Substitutions in an antibody Fv against a Caerostris darwini protein

The target is an endonuclease/exonuclease/phosphatase domain-containing protein from Caerostris darwini, possibly a single domain of it.

Target sequence: MAQLNNTIKNHNLDFISLNEPYLFDNSIINIPLNCTIVAAQPSPKAAIVIKSNLNSQHVFSNEELVIIMSEFNLQHHLIVSIYCPPSHNMDDNLDILKNYILKYNNLPCIILGDLNAKSRVWGRRDLDERGSKVLSFCHLMDLNIENTPDMPPTYSSSRGDSWIDLVITRNIEQNFSLTVSDEITNSDHNMLFVQYSPPGTNATANNSLNQNY

Starting Fv, numbered sequentially along each chain (H: marks heavy-chain residues, L: light-chain residues, and target residues have no prefix): VH: EVQLQESGPSLVKPSQTLSLTCSVTGDSIGLYVISWIRKFPGNKLEYMGYILNSGNTDYHPSLKSRISITRDTSKNQHYLQLSSVTTEDTATYYCANVLYEYWGEGTLVTVSA VL: DIVLTQSPATLSVTPGDSVSLSCRASQSVRRSLHWYQQKSHESPRLLIKYASTLESGIPSRFSGSGSGTDFTLSINSVETEDFGMYFCQQSSISPETFGGGTKLEIK

The predicted pose of the binder on its target:
Amino acid sequence: MAQLNNTIKNHNLDFISLNEPYLFDNSIINIPLNCTIVAAQPSPKAAIVIKSNLNSQHVFSNEELVIIMSEFNLQHHLIVSIYCPPSHNMDDNLDILKNYILKYNNLPCIILGDLNAKSRVWGRRDLDERGSKVLSFCHLMDLNIENTPDMPPTYSSSRGDSWIDLVITRNIEQNFSLTVSDEITNSDHNMLFVQYSPPGTNATANNSLNQNY
Amino acid sequence: EVQLQESGPSLVKPSQTLSLTCSVTGDSIGLYVISWIRKFPGNKLEYMGYILNSGNTDYHPSLKSRISITRDTSKNQHYLQLSSVTTEDTATYYCANVLYEYWGEGTLVTVSA
Amino acid sequence: DIVLTQSPATLSVTPGDSVSLSCRASQSVRRSLHWYQQKSHESPRLLIKYASTLESGIPSRFSGSGSGTDFTLSINSVETEDFGMYFCQQSSISPETFGGGTKLEIK
């Protein structure tokens, strides 16, 4: 959490998607100053950290999926943090996410997380079964995958590089950019920074994955 | 307070078109997509369909040749049309949001000569 | 179409009893199985979503369990207001389908 506080300050972040955050006694601790955290307790694997001065509303949460609605300059947005571990079937959480995207069909939507899914659409690994599910889901729900294969890997370890942390959007009509950061973290995952400029605000979202603890 | 209300004729003759309106009032943020559901005599519920904000529709396959769902976003109203009705279409018709968190009161439509 | 078979068709109980209602799907619907209550002359009311998640405002005596094809709605210590029809519904495989219902009635 100390590194997260510095990152928020240095980049003026509005909200953060966390996957596999560090837990103490099955709970997320050391919440950044002037932020609130949305996560299902106990033992969350996905969370959203958001500035306390932003209007936000809980929509849905379980261990691996967190959905909030947040208002930026009178525009409601659906913000999603999702974690799909490779050992788990992603279909249950995709079914839930589908229904909330339908419920809020007219809202801009930003989905961030480690989906452990591979495709040449967003990275340099061949399509796998999980990648096919993500592509089919995005096609069915009219979603855009913002990652491109020319970006740096989102995951690097002694076993190689992977492109498994995705930023997926719907109804984003303003300037939107995604950057995979090379800043040093305590994780094998790189941070993903999103800049999005809805009318009257600059909104920045990223996926900061701290999987070590 | 969110309210959904069905309206339309309670009696329709065979071979005519059944037409219903669902009016949505209150906080509409989670009510952009409205589903139509009907309950037959004998307590059998059947999903009928919905329309997305894009205009794309989802219809139950058994109804696809006879059903039309449209909406007017300025009035926050959704419209159901079911053509070529028979006595087997006699049911209570409901509208609900797509997650079925909010339901209308339902309206009984009887199809008889 | 996915067939949801609810059993028993009718369950007669005394207030204070605990009961379980069954919903069986003709093929896996994963966890996208939901439970509704409908009292006489009322609209359906969502109780449980995604097999086990209690809807806001629903008493904690209601609970749900199951995944795949076999699902259970449990009511711990039935109250007089709980009598009525109970329906399951799946949203995993298009088209969405409902079960035939279980009537919970006073003995």

Every structure and outcome here reflects a prediction model's view of the interface, and none comes from the bench.

1. Binding-wise, the L:p.Thr53Ile variant is predicted to be improved over the starting design. The threonine, in CDR-L2, has no steady contact with the target, whereas isoleucine packs against Phe60 on one of its strands. Exchanging a hydroxyl for more hydrocarbon beside an aromatic ring is a plausible source of the gain. H:Asn53 also begins to pack against Asn105. This variant becomes the parent, the design on which the next substitution is made.

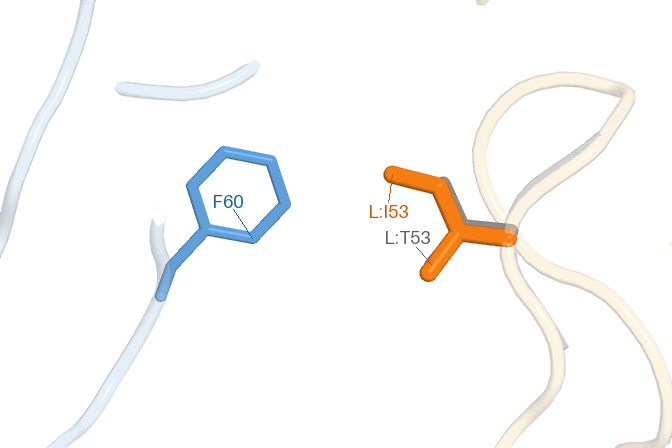
L:p.Thr53Ile beside target Phe60, with the old side chain in gray, the new one in orange and target residues in blue. Dashes in these pictures mark polar contacts in a single prediction; only those that persist from model to model count as bonds in the text.

2. One would expect the H:p.Gly30Pro variant to bind much more weakly than the parent. The CDR-H1 glycine only grazes Lys103 and Tyr104. Proline does pack against Tyr104, but H:Ile29 loses its own contact with that ring, and H:Tyr32 trades Asn106 for Lys103. Proline restricts the backbone where glycine leaves it free, so the likely cost is a loop that no longer presents its other side chains as well. The glycine stays.

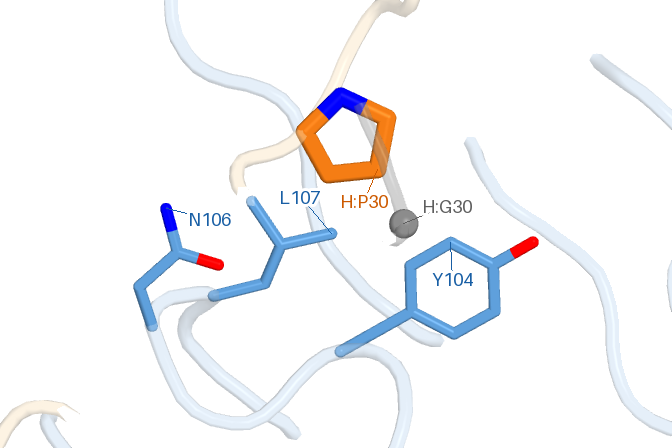
H:p.Gly30Pro with target Tyr104, Asn106 and Leu107, the old binder laid onto the new pose.

3. With H:p.Asn53Tyr in place, predicted binding falls. In the parent, this CDR-H2 asparagine packs against Asn105 and makes a backbone hydrogen bond with it. Tyrosine keeps both interactions and reaches Asn106 as well, so the contacts do not account for the decline. A large ring may simply suit this polar target loop less well than a compact amide. The parent is retained.

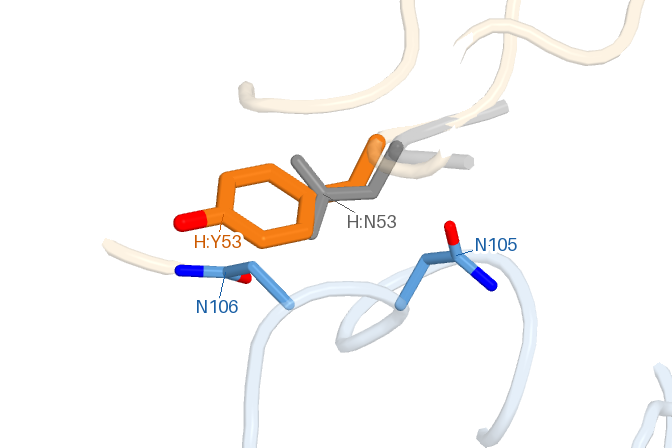
H:p.Asn53Tyr next to target Asn105 and Asn106.

4. Engineered into the parent, L:p.Arg30Lys loosens modelled binding. The CDR-L1 arginine packs on Asp91 and forms a salt bridge with Asp95, on an acidic stretch of a target helix, and lysine does the same. The contacts leave the difference unexplained, though the broad guanidinium group offers more hydrogen-bonding geometries than a single amine. Positive charge alone does not seem to be enough, and the arginine is kept.

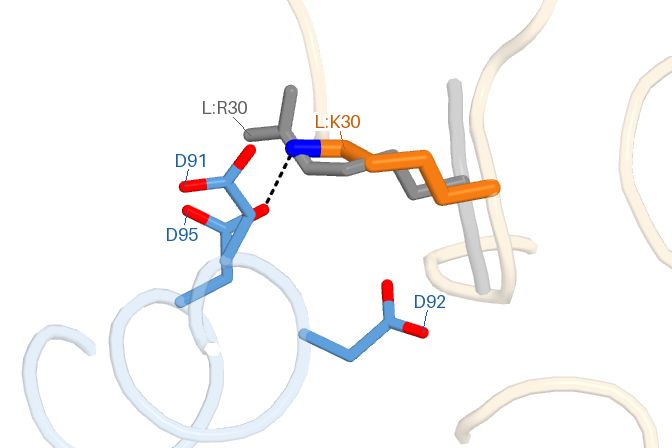
L:p.Arg30Lys with target Asp91, Asp92 and Asp95.

5. Carrying L:p.Ser92Met, the binder is predicted to be much the same as the parent. The CDR-L3 serine lies at the fringe of Asp95, and the longer methionine packs against it. Meanwhile, L:Arg30 gives up its salt bridge with Asp95 and picks up packing on Asp92. The new contacts may roughly compensate for the lost ion pair. The substitution is not carried forward.

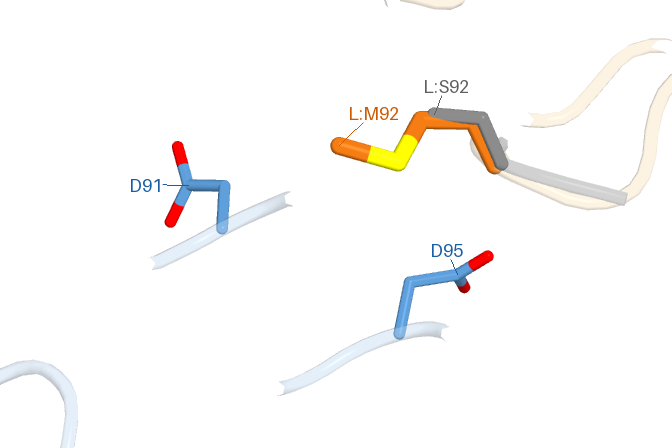
L:p.Ser92Met near target Asp91 and Asp95.

6. L:p.Ser92Tyr on this target is a predicted impairment. For all its size, the tyrosine only brushes Asp91 and Asp95, hardly more than the serine achieves. L:Arg30 again loses its salt bridge, this time gaining contact with Asn89, and H:Asn53 stops packing on Asn105. Unlike the flexible methionine, the ring appears to disturb its surroundings without supplying useful packing in return. The parent stands.

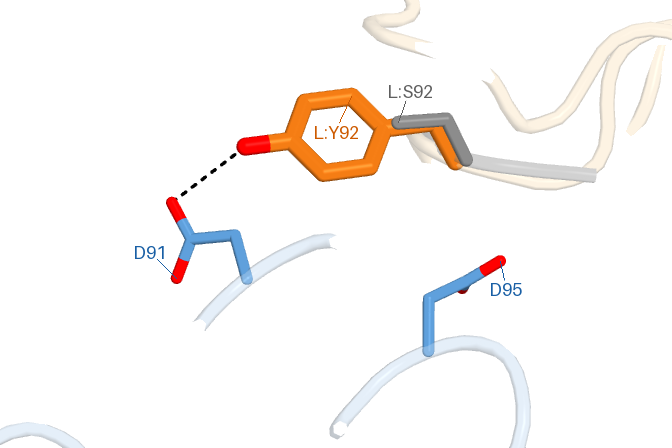
L:p.Ser92Tyr near target Asp91 and Asp95.

7. In terms of predicted binding, the H:p.Val33Tyr variant is severely impaired. The CDR-H1 valine packs against Asn105 in the parent. With tyrosine, the complex cannot be placed with confidence, so there are no new contacts worth interpreting. My guess is that a space suited to valine cannot take a phenol ring. The valine remains.

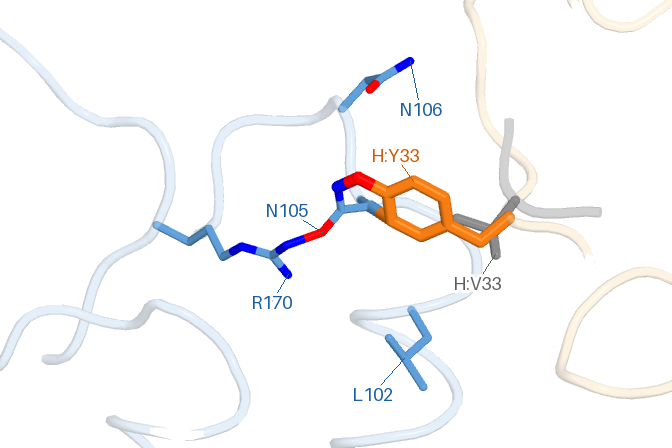
H:p.Val33Tyr with target Leu102, Asn105, Asn106 and Arg170.

8. One would expect the L:p.Ser92Asp variant to bind far more weakly than the parent. Here too the model settles on no reliable arrangement. The original serine sits just within reach of Asp95, so an aspartate would bring one carboxylate close to another. Repulsion is a reasonable inference, and would explain why this small residue fares worse than either uncharged, bulkier replacement. The serine is kept.

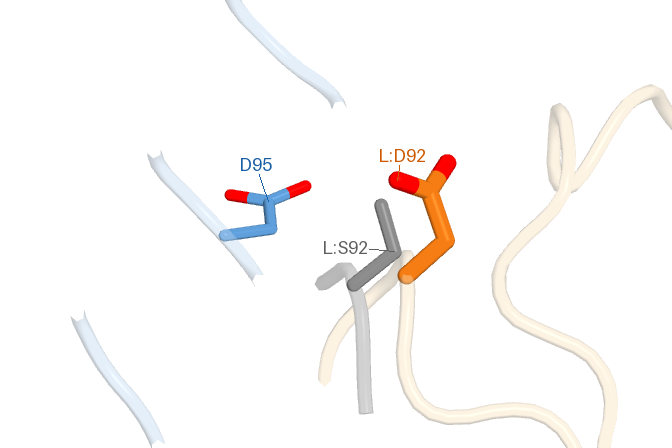
L:p.Ser92Asp and target Asp95.

9. With L:p.Tyr50Ala in place, predicted binding stays about level. The CDR-L2 tyrosine packs on Ile96 and hydrogen-bonds to Asn99, while alanine makes no persistent contact. Packing is also lost between H:Val98 and Lys103, H:Leu99 and Tyr100, and L:Ile53 and Phe60. These losses would suggest a penalty, and the contacts do not explain its absence. They also caution against treating the Phe60 contact as indispensable. With nothing gained, the parent keeps its tyrosine.

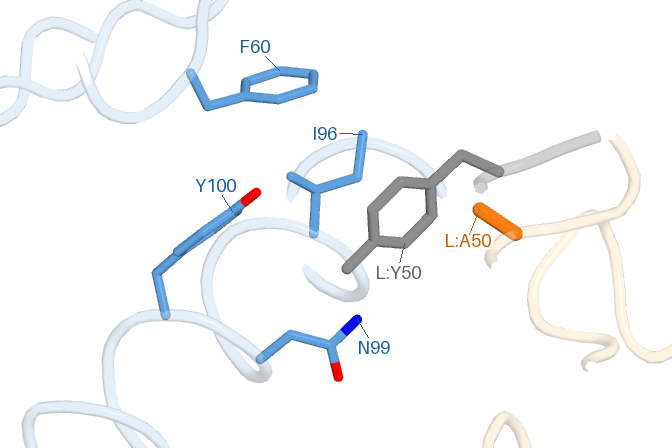
L:p.Tyr50Ala with target Phe60, Ile96, Asn99 and Tyr100.

10. Introduced into the parent, L:p.Arg31Ser roughly preserves computed binding. This CDR-L1 arginine packs against Asp92 without forming a salt bridge, and with serine a backbone hydrogen bond to the same residue takes the place of that packing. Despite the acidic surroundings, the position seems to need neither a long side chain nor a positive charge. The parent is unchanged.

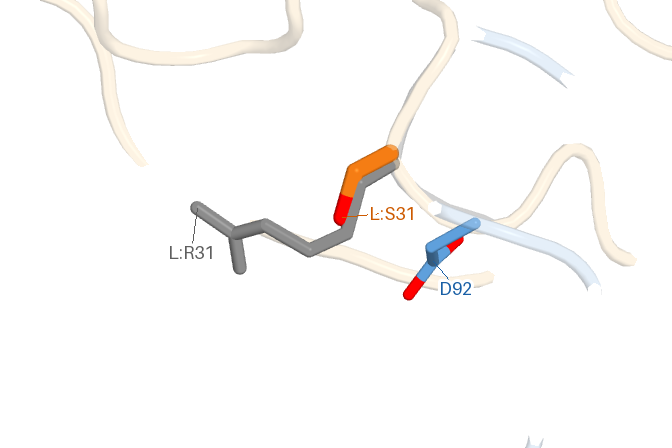
L:p.Arg31Ser beside target Asp92.

11. Carrying L:p.Arg30Tyr, the Fv is expected to be a weaker binder than the parent. Tyrosine hydrogen-bonds to Asp91 and packs on both Asp91 and Asp92, but the arginine's salt bridge to Asp95 is gone. Across the interface, H:Ile29 also loses Tyr104. A neutral ring is presumably a poorer partner for clustered carboxylates, although the lysine result shows that charge is only part of the matter. Arginine stays.

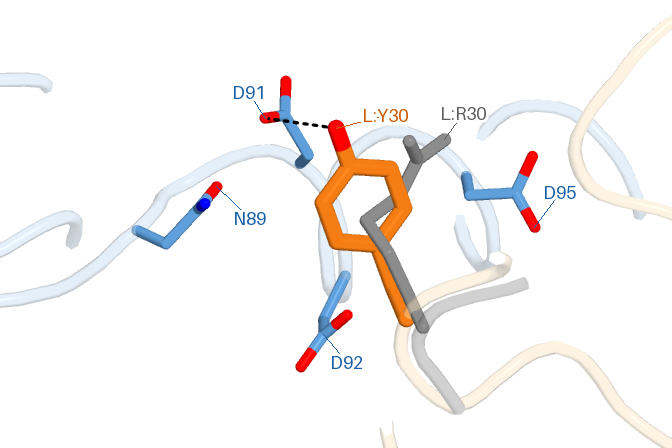
L:p.Arg30Tyr with target Asn89, Asp91, Asp92 and Asp95.

12. For H:p.Asn53Phe, the prediction is a large impairment. The asparagine's packing and backbone hydrogen bond with Asn105 give way to a complex too uncertain to read. Both aromatic residues are therefore disfavored here. Phenylalanine may do worse than tyrosine because it brings similar bulk to a polar loop without even a hydroxyl. The asparagine is retained.

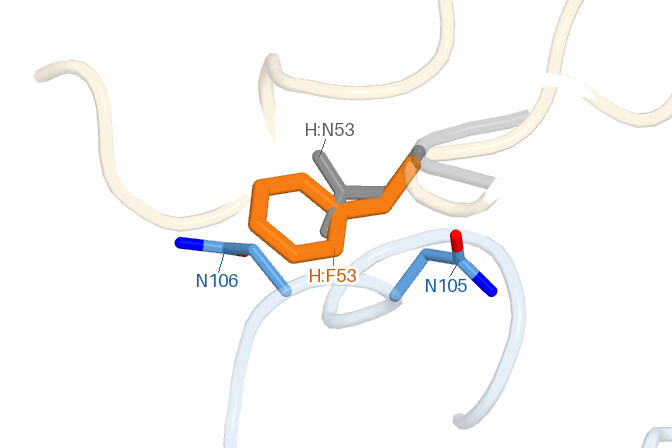
H:p.Asn53Phe next to target Asn105 and Asn106.

13. As far as modelled binding goes, the L:p.Arg30Ser variant is impaired. Serine makes a hydrogen bond to Asp92, but offers neither the packing on Asp91 nor the salt bridge with Asp95. Lysine, tyrosine and serine all fall short, which suggests that arginine's reach, charge and headgroup shape matter together. The same exchange is tolerated one residue along, at L:Arg31, so the preference is quite local. The parent stands.

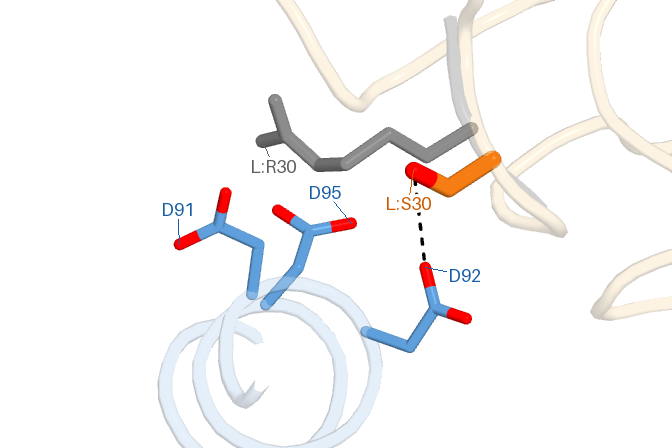
L:p.Arg30Ser with target Asp91, Asp92 and Asp95.

14. One would expect the H:p.Val33Ser variant to bind much less tightly than the parent. Where valine packs on Asn105, serine makes only glancing contact with Leu102, Lys103 and Asn105. H:Asn53 loses both its interactions with Asn105, and H:Tyr32 loses Asn106. A new hydrogen bond from H:Ser54 to Asn105 apparently cannot make up for this. Taken with the tyrosine result, it suggests that valine provides a close fit that helps seat its neighbors against the target loop. Valine is kept.

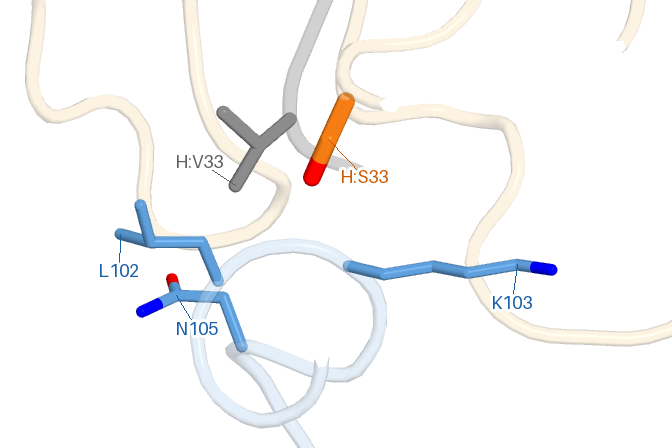
H:p.Val33Ser with target Leu102, Lys103 and Asn105.

15. With H:p.Leu99Met in place, predicted binding rises. Leucine and methionine at this CDR-H3 position pack against the same helical residues, Asn99, Tyr100 and Lys103. The one added contact is elsewhere, between H:Ile29 and Leu107. The unbranched, more flexible methionine may mold better to the helix and let the heavy chain settle, though the unchanged local contacts cannot establish that. This variant, which still carries L:Ile53, becomes the parent.

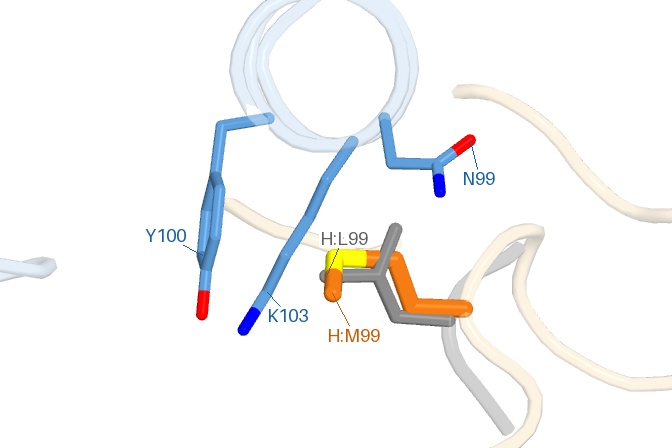
H:p.Leu99Met against target Asn99, Tyr100 and Lys103.

16. Built into the new parent, L:p.Glu96Tyr sharply loosens modelled binding. The CDR-L3 glutamate has no stable target contact, and tyrosine only skims Lys98 and Asn99, so direct contacts say little about a loss this large. The glutamate might help through longer-range attraction to Lys98, or the ring might crowd a position that commonly lies near the junction of the two variable domains. The glutamate stays.

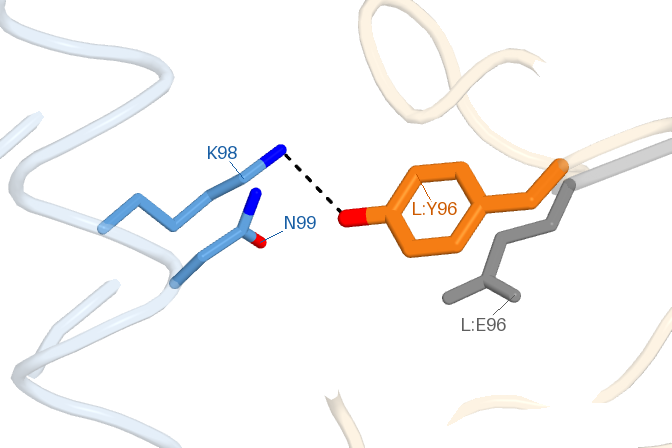
L:p.Glu96Tyr near target Lys98 and Asn99.

17. Carrying L:p.Ser91Asp, the Fv is predicted to be a stronger binder than the parent. The CDR-L3 serine is in marginal contact with Lys98 and Asn99, and aspartate forms a hydrogen bond with Asn99. A carboxylate is a good acceptor for an amide, and nearby Lys98 may make the charge welcome, though no salt bridge appears. This would explain the contrast with aspartate at the adjacent light-chain position 92, which faces Asp95 instead. The substitution is carried forward.

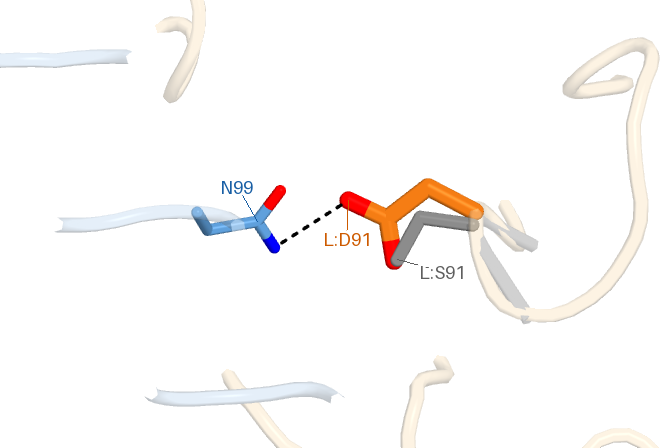
L:p.Ser91Asp beside target Asn99.

The best design overall is L:p.Thr53Ile + H:p.Leu99Met + L:p.Ser91Asp. Its predicted binding is far better than that of the starting Fv, and its interface is modelled with confidence.

Final sequence: VH: EVQLQESGPSLVKPSQTLSLTCSVTGDSIGLYVISWIRKFPGNKLEYMGYILNSGNTDYHPSLKSRISITRDTSKNQHYLQLSSVTTEDTATYYCANVMYEYWGEGTLVTVSA VL: DIVLTQSPATLSVTPGDSVSLSCRASQSVRRSLHWYQQKSHESPRLLIKYASILESGIPSRFSGSGSGTDFTLSINSVETEDFGMYFCQQDSISPETFGGGTKLEIK

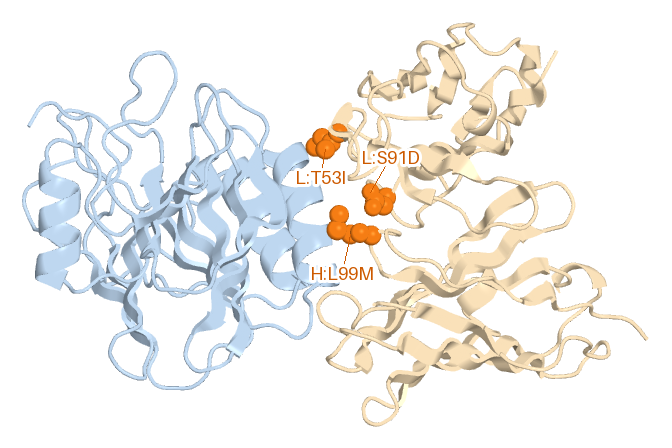
The whole final complex, with the target in pale blue, the binder in pale orange and the side chains that differ from the start as orange spheres.

The predictions favor a binder that follows the target helix from Asp91 to Lys103 and holds the loop beyond it. At the acidic end, they favor arginine at L:30 against Asp91 and Asp95, with L:Ser32 hydrogen-bonding to Asp95 in the final model. Farther along, they favor aspartate at L:91 for Asn99 and a flexible, nonpolar methionine at H:99 across Asn99, Tyr100 and Lys103. Off to the side, isoleucine is preferred to threonine at L:53, facing Phe60. The contacts of H:Val98 with Leu102 and Lys103, H:Glu101 with Lys103, and L:Lys49 with Tyr100 belong to both the starting and final interfaces, but no step tests them directly.

Around the loop from Tyr104 to Leu107, the predictions favor compact residues: glycine at H:30, valine at H:33 and asparagine at H:53. Beside them, H:Ile29, also untested, packs on Met69, His76, Tyr104 and Leu107. The choices to avoid are proline at H:30, tyrosine or serine at H:33, aromatic rings at H:53, L:92 or L:96, lysine, tyrosine or serine at L:30, and an acid at L:92. L:Arg31 and L:Tyr50 each tolerate a small replacement despite touching the target, whereas H:Gly30 and L:Glu96 are sensitive with little or no direct contact, so what a residue touches is only a partial guide to its predicted importance.